# Mutating a minibinder against a serine/threonine protein kinase

The target was a serine/threonine protein kinase, or possibly one domain of it.

Target sequence: MSPSWKQFGIKAEFVERVKVKMKNPATKERIKGLLEGITKYDLQDRAKVRKWAKTFAKILNEPLTETQEDQLVNFIIAQKIDPNNMLHLIKLYTMFR

Starting binder sequence: NEKESILDDYYFLLFALDIQQSRLFGGGKSGKVSPEYIRKITEQIKKIRSIFNELERRVKNGEDNFEELAEKFDKEFEKLVKIAREMEKSQ

A model of the two together, with the target as the first chain:
């Protein structure tokens, strides 16, 4: 059974590059700032999630095609993330291991 | 540098814990979580970070004796999951 994110078309190579780039402390602070104040309602708004995906990609220097943006947006929407729920973050981490 | 790649999952997890810890103190949820759970989670995250700091040091220095710390990290992380589950049930 493929991981849930692969079923959305997200490539394993992309995920690994993100993990490597997230080792940079300045990059982590920029991403943390990007995610500041996000609500569970924001994470169900496709336009907001697409904007965040574009900014996330820019910070990481990982240009996305429009198709890749759609894949990320669809994945995030499908997860129904409540960013105040620790178990949701734990589930996300487990998916990407 | 293959051994450093094992750190990638840990960096991702610790970033997620930073966000969650900030939200516990920052107030989006704070009025509904007892001080006891906030304290338990904060102390557990601190312990997890301490273990990771030494794990990171050993891996980056090429030391082969990091597996015990990785196991300890997993055990302490499972305790955090348990506390989080109890907290969600208490609401």
């Amino acid at each position: 059974m493929s991981p849930s994110w692969k079923q959305f078309g997200i490539k394993a190579e992309f995920v690994e590059r993100v993990k490597v780039k997230m080792k940079n402390p300045a990059t982590k602070e920029r991403i943390k700032g990007l995610l500041e104040g996000i609500t569970k309602y924001d994470l169900q708004d496709r336009a907001k999630v697409r904007k965040w995906a574009k900014t996330f990609a820019k910070i990481l220097n990982e240009p996305l095609t429009e198709t890749q943006e759609d894949q990320l947006v669809n994945f995030i929407i499908a997860q129904k993330i409540d960013p105040n729920n620790m178990l949701h973050l734990i589930k996300l981490y487990t998916m990407f291991r | 540098n293959e051994k450093e790649s094992i750190l990638d999952d840990y960096y991702f997890l610790l970033f997620a814990l930073d966000i969650q810890q900030s939200r516990l103190f920052g107030g989006g949820k704070s009025g509904k979580v007892s001080p006891e759970y906030i304290r338990k989670i904060t102390e557990q995250i601190k312990k997890i970070r301490s273990i990771f700091n030494e794990l990171e040091r050993r891996v980056k220095n090429g030391e082969d004796n990091f597996e015990e710390l990785a196991e300890k990290f997993d055990k302490e992380f499972e305790k955090l999951v348990k506390i989080a589950r109890e907290m969600e049930k208490s609401q």

All structures here were computed rather than measured, as was every verdict on whether a mutation raised, lowered or preserved binding.

## L13G

Leu13, on the binder's first helix, rested against the target's Tyr93. With L13G in place, the binder was predicted to hold the target about as before, so the parent sequence stayed. Gly13 only grazed the ring, but the binder's Phe77 now reached it, which may have made up the loss.

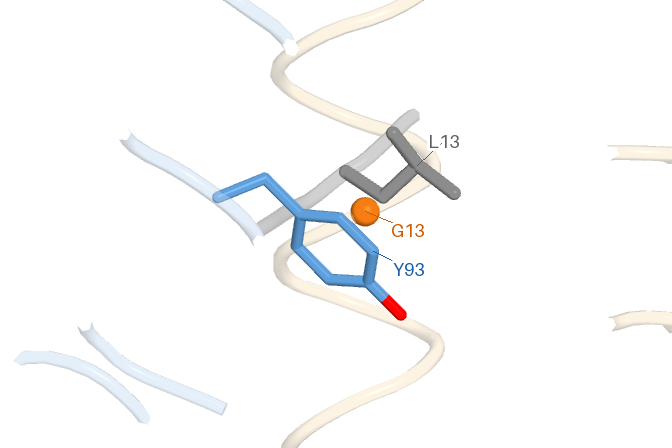
L13G beside target Tyr93, with the old side chain in gray, the new in orange and target residues in blue. Only one of the repeated predictions is pictured each time, with dashes for its possible hydrogen bonds; a bond that most other predictions lack is treated as absent in the text.

## R85V

Arg85, on the binder's third helix, lay against the target's Leu87. I'd call R85V neutral for predicted binding, and it was not kept. Valine touched the same leucine, suggesting that the contact needed some aliphatic surface and no charge.

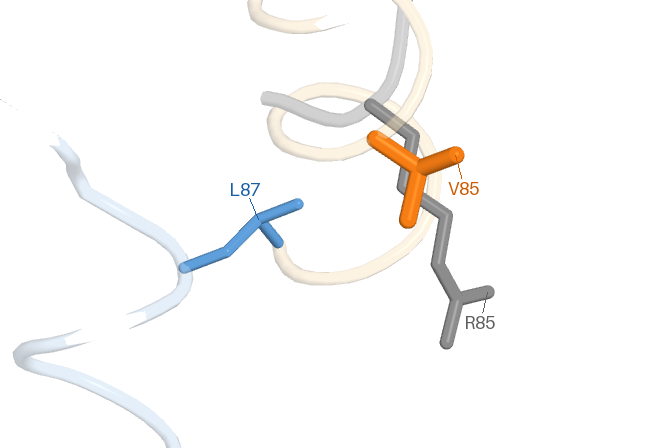
R85V beside target Leu87.

## S30K

The binder's Ser30, on helix 1, had no lasting contact with the target. S30K was expected to leave the complex about as stable, and the parent sequence stood. Lysine found no partner either, as one might expect outside the interface.

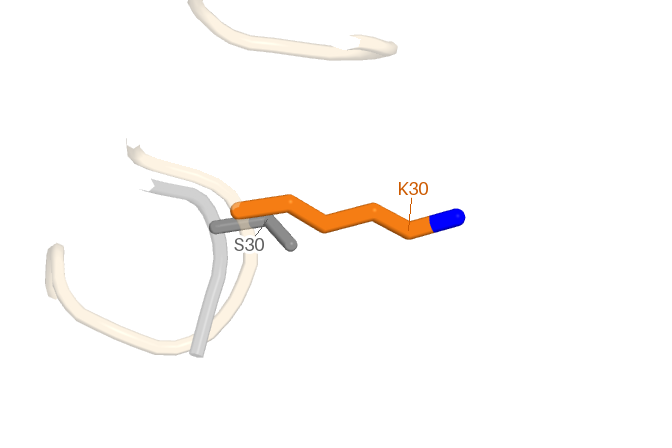
S30K, with no target residue close enough to draw.

## E4F/A16R/I19F

These mutations all fell on binder helix 1, where Glu4 made no steady contact, Ala16 brushed the target's Leu89 and Ile19 brushed its Leu35. The mutant's predicted affinity was far below that of the parent sequence, and it was dropped. No reliable pose emerged. A charge and a bulky ring beside target leucines could have been hard to accommodate, but I could not single out any one mutation.

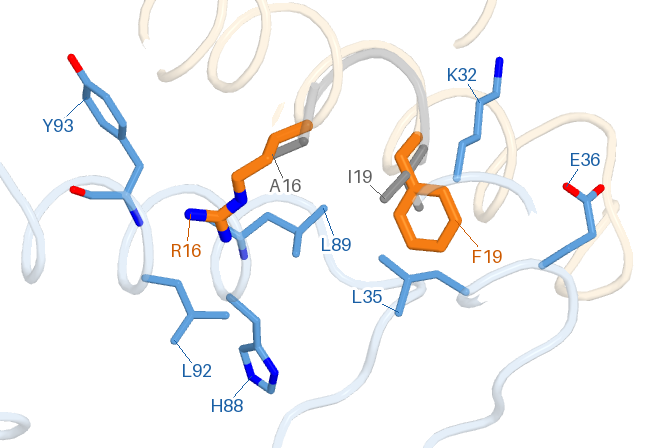
A16R and I19F laid onto the earlier pose, near target Lys32, Leu35, Leu89 and Tyr93.

## D8Q

Asp8, on binder helix 1, formed a salt bridge with the target's Lys23, leaned on Lys19 and sat near the like-charged Glu16. With D8Q, predicted binding went down, and the mutation was discarded. The model could not place the mutant with confidence. Glutamine is both neutral and longer than aspartate, so charge, reach or both might have mattered.

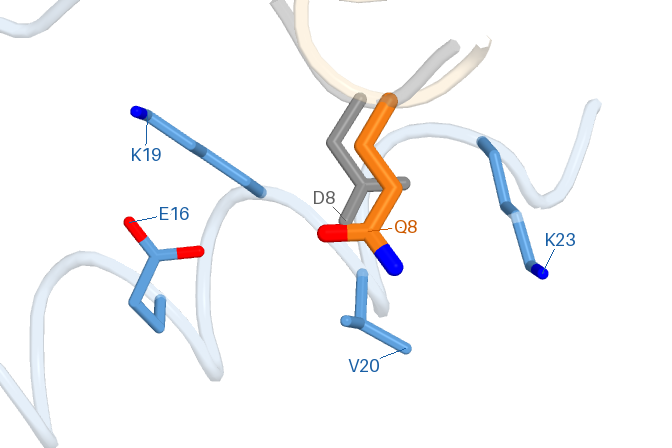
D8Q among target Glu16, Lys19, Val20 and Lys23.

## S5K

Ser5, near the start of binder helix 1, did not engage the target consistently. The S5K mutant was predicted to bind more tightly and became the parent sequence. Lys5 had no steady partner in this model, so its own contacts did not explain the gain. Elsewhere, the binder's Asp74 paired with target Arg97, Phe77 met target Tyr93 and Glu88 met target Leu87, though each of these had also appeared in a neutral mutant.

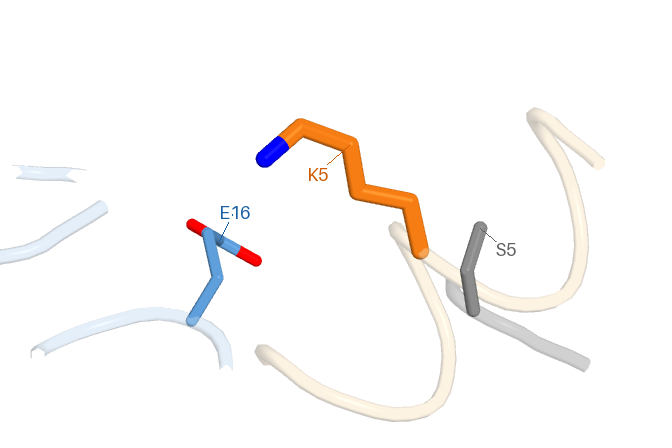
S5K near target Glu16.

## A16L

In this parent sequence, Ala16 on helix 1 made no steady contact. Once A16L was introduced, the binder was modelled as binding far more tightly, and the mutation was carried forward with S5K. Leu16 packed against the target's Leu89 and Tyr93. It probably filled a hydrophobic space that a methyl group could not reach across, more than offsetting the lost bridge from binder Asp74 to target Arg97.

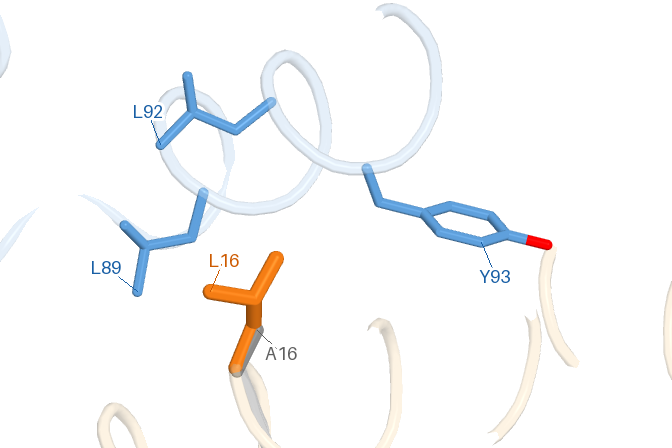
A16L against target Leu89, Leu92 and Tyr93.

## F12E

Phe12, a turn earlier on the same binder helix, packed against the target's Tyr93 and Phe96. I'd call F12E a heavy loser for predicted binding, and it went no further. Glu12 still touched Tyr93 and made a salt bridge with target Lys28, but it gave up Phe96, and binder Asp9 lost its bridge to target Lys19. The new ion pair was apparently poor payment for pulling a ring out of an aromatic cluster.

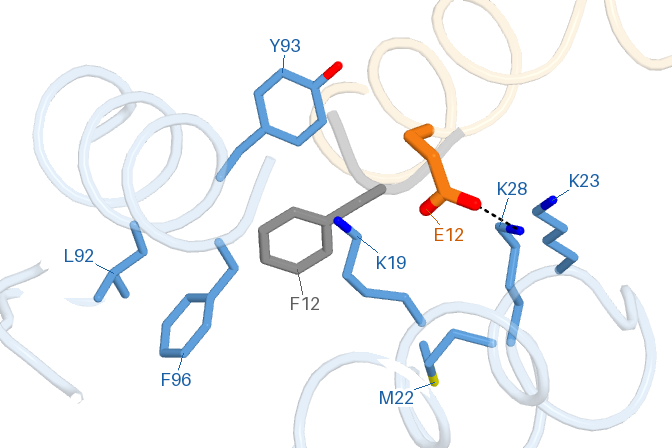
F12E with target Lys28, Tyr93 and Phe96 among its neighbors.

## L13G in the S5K/A16L background

The binder's Leu13 still lay on target Tyr93, now alongside Leu16. L13G was expected to leave the strength of the complex essentially unchanged, and was not adopted. Glycine again barely reached the ring, while Leu16 shifted from the target's Leu89 to its Leu92. With the same result in both backgrounds, I took Leu13 to contribute little.

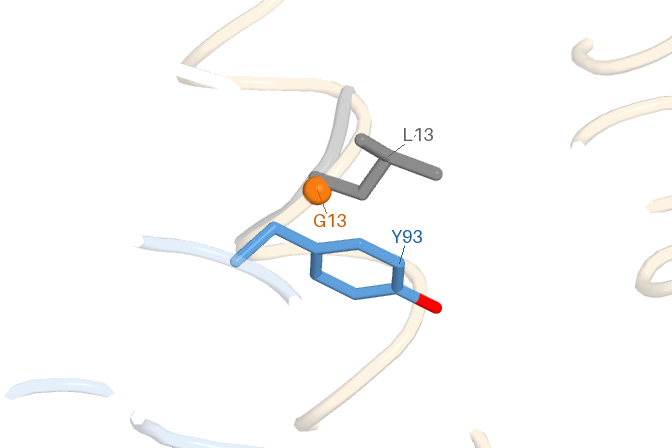
L13G beside target Tyr93.

## F15W

Phe15, on binder helix 1, nestled among the target's Met22, Lys28, Ile31, Lys32 and Leu35. Judging by the prediction, F15W had lower affinity than the parent sequence, so phenylalanine stayed. Tryptophan kept most of those neighbors but lost Leu35, and the binder's Tyr11 came off target Lys23. The larger indole probably could not seat itself as well in that pocket.

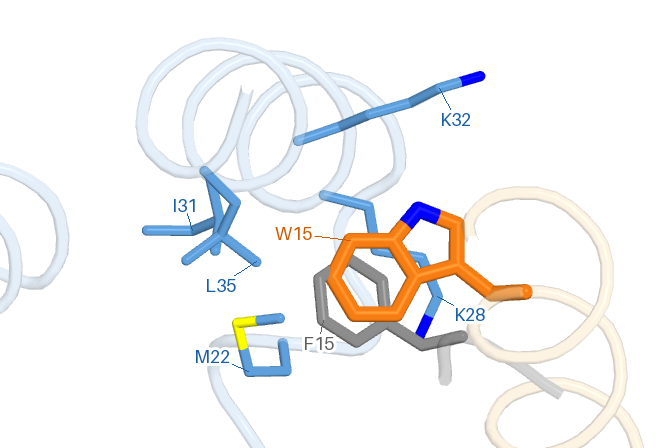
F15W among target Met22, Lys28, Ile31, Lys32 and Leu35.

## A84W

Ala84, on binder helix 3, sat against the target's Met86 and Leu87. With A84W, computed binding fell sharply, and the mutant was set aside. Trp84 touched only Met86, and distant contacts rearranged, with binder Asp9 leaving target Lys19 to bond with Tyr93 and Arg97. I suspected that the ring was too big for this close approach and displaced the binder.

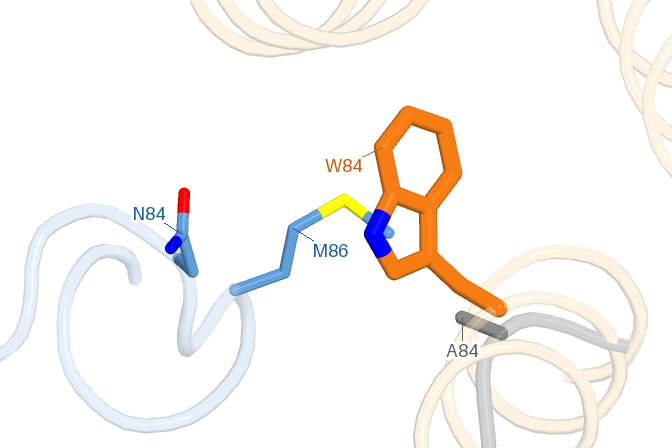
A84W near target Asn84 and Met86, with the old binder laid onto the new pose.

## Q20S

Gln20, on binder helix 1, hydrogen-bonded to the backbone of the target's Asn84 and packed against Met86 and Leu89. The Q20S mutant was predicted to bind more tightly than the parent sequence, and replaced it. Serine retained only the Met86 contact, yet the binder's Phe12 and Leu16 now reached target Leu92, and Leu17 reached target Ile90. The shorter side chain may have let the helix settle onto this hydrophobic surface, a gain worth more than the hydrogen bond.

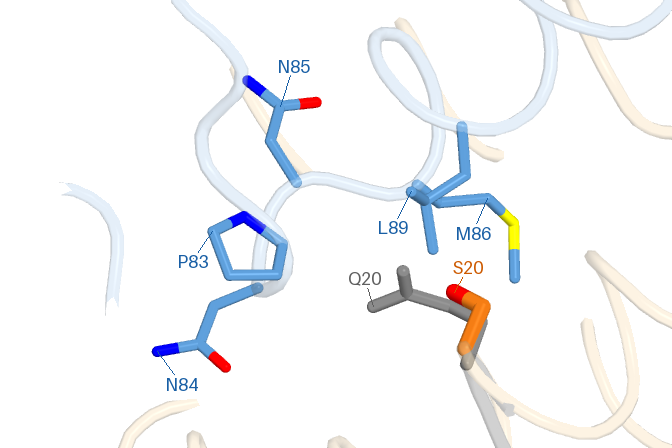
Q20S near target Asn84, Met86 and Leu89.

## F12Y/L13S/R23Y

On binder helix 1, Phe12 touched the target's Leu92, Tyr93 and Phe96, and Leu13 touched Tyr93. Arg23 hydrogen-bonded to the target backbone at Leu35 and Ile38, bonded to Asn84 as well, and packed on Pro83 and Asn84. With the triple mutation installed, the binder was predicted to bind far more loosely, and it was not retained. There was no trustworthy pose to inspect. Since position 13 had tolerated glycine, I suspected the loss of arginine's hydrogen bonds or the added hydroxyl at position 12, but neither was tested alone.

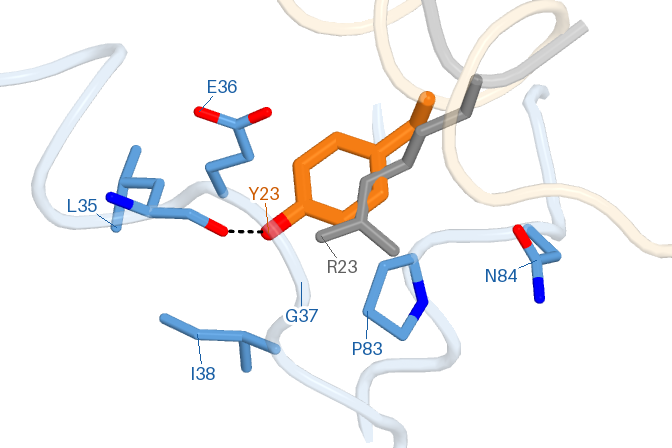
R23Y near target Leu35, Ile38, Pro83 and Asn84.

## D8N/G27L/F77L

On binder helix 1, Asp8 was bridged to the target's Lys23 and Gly27 had no steady partner; on helix 3, Phe77 touched the target's Ile90, Tyr93 and Thr94. I'd call this combination a winner for predicted binding, and it became the parent sequence. Asn8 held Lys23 by a hydrogen bond, Leu27 packed on target Asn84 as binder Lys29 left it, and Leu77 kept only Tyr93. No mutation could be credited individually. Still, a negative charge at position 8 was evidently dispensable here, hinting that glutamine's length had been part of the earlier trouble.

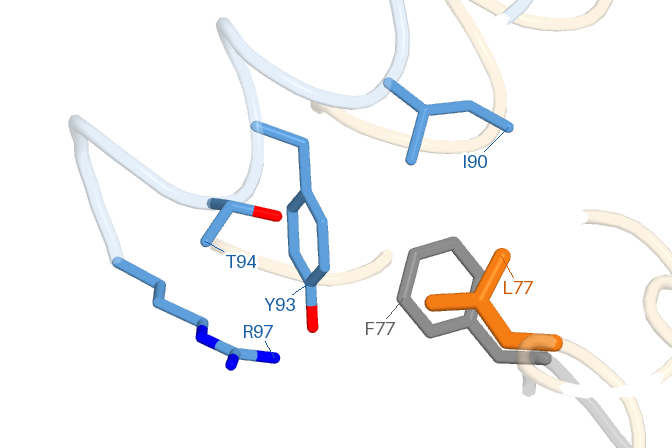
F77L near target Ile90, Tyr93, Thr94 and Arg97.

## I19V

Ile19, on binder helix 1, packed against the target's Leu89. I19V was expected to leave the complex about as strong, and isoleucine was kept. Valine only skimmed the target's Lys32, Leu35 and Leu89, suggesting that the extra carbon had added little.

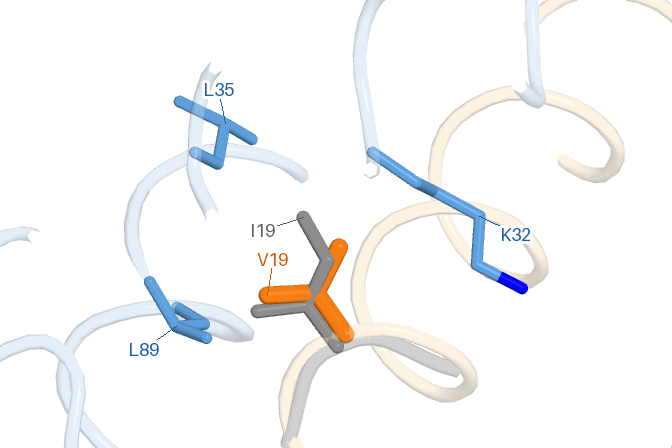
I19V near target Lys32, Leu35 and Leu89.

## D9Y

Asp9, on binder helix 1, formed a salt bridge with the target's Lys19, touched Arg97 and lay near Glu16. The computed affinity of D9Y was much lower than that of the parent sequence, and it was rejected. Tyr9 hydrogen-bonded to the target's Tyr93 and Arg97 and packed against both and Phe96. However, the Lys19 bridge was gone, as was one that binder Lys5 had by then formed with target Glu16. Those ion pairs probably mattered more than the added packing.

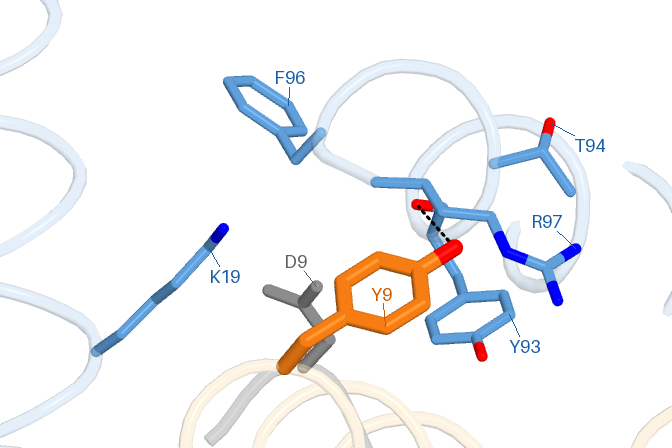
D9Y among target Lys19, Tyr93, Phe96 and Arg97.

## The final design

The best design carried S5K/D8N/A16L/Q20S/G27L/F77L. It had a confidently modelled interface and was predicted to bind far better than the starting binder.

Final sequence: NEKEKILNDYYFLLFLLDISQSRLFGLGKSGKVSPEYIRKITEQIKKIRSIFNELERRVKNGEDNFEELAEKFDKELEKLVKIAREMEKSQ

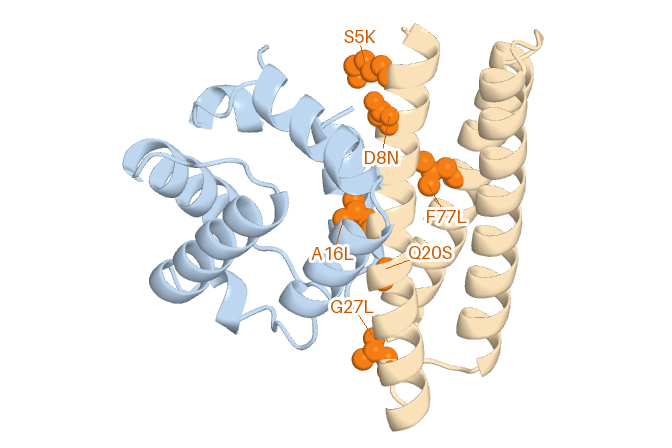
The final complex, with the target in pale blue, the binder in pale orange and the mutated side chains as orange spheres.

## What this target wants from a binder

The predictions favored a hydrophobic core along binder helix 1: Phe12 against the target's Tyr93 and Phe96, Phe15 in the pocket by Met22 and Ile31, and Leu16 on Leu89, Leu92 and Tyr93. They also favored small side chains where the partners came close, with Ser20 facing target Met86 and Ala84 facing target Met86 and Leu87.

Around that core, the preferred models paired binder Asp9 with target Lys19 and Lys5 with target Glu16, and offered target Lys23 a short polar residue at position 8. Arg23 bonded to the target's loop backbone, though its contribution was never isolated. Binder positions 13, 19, 30 and 85 tolerated the single mutations tried.

The predictions argued against a carboxylate at binder position 12, tryptophan at 15 or 84, glutamine at 8, and trading the salt bridge at 9 for an aromatic ring, even one that made new contacts.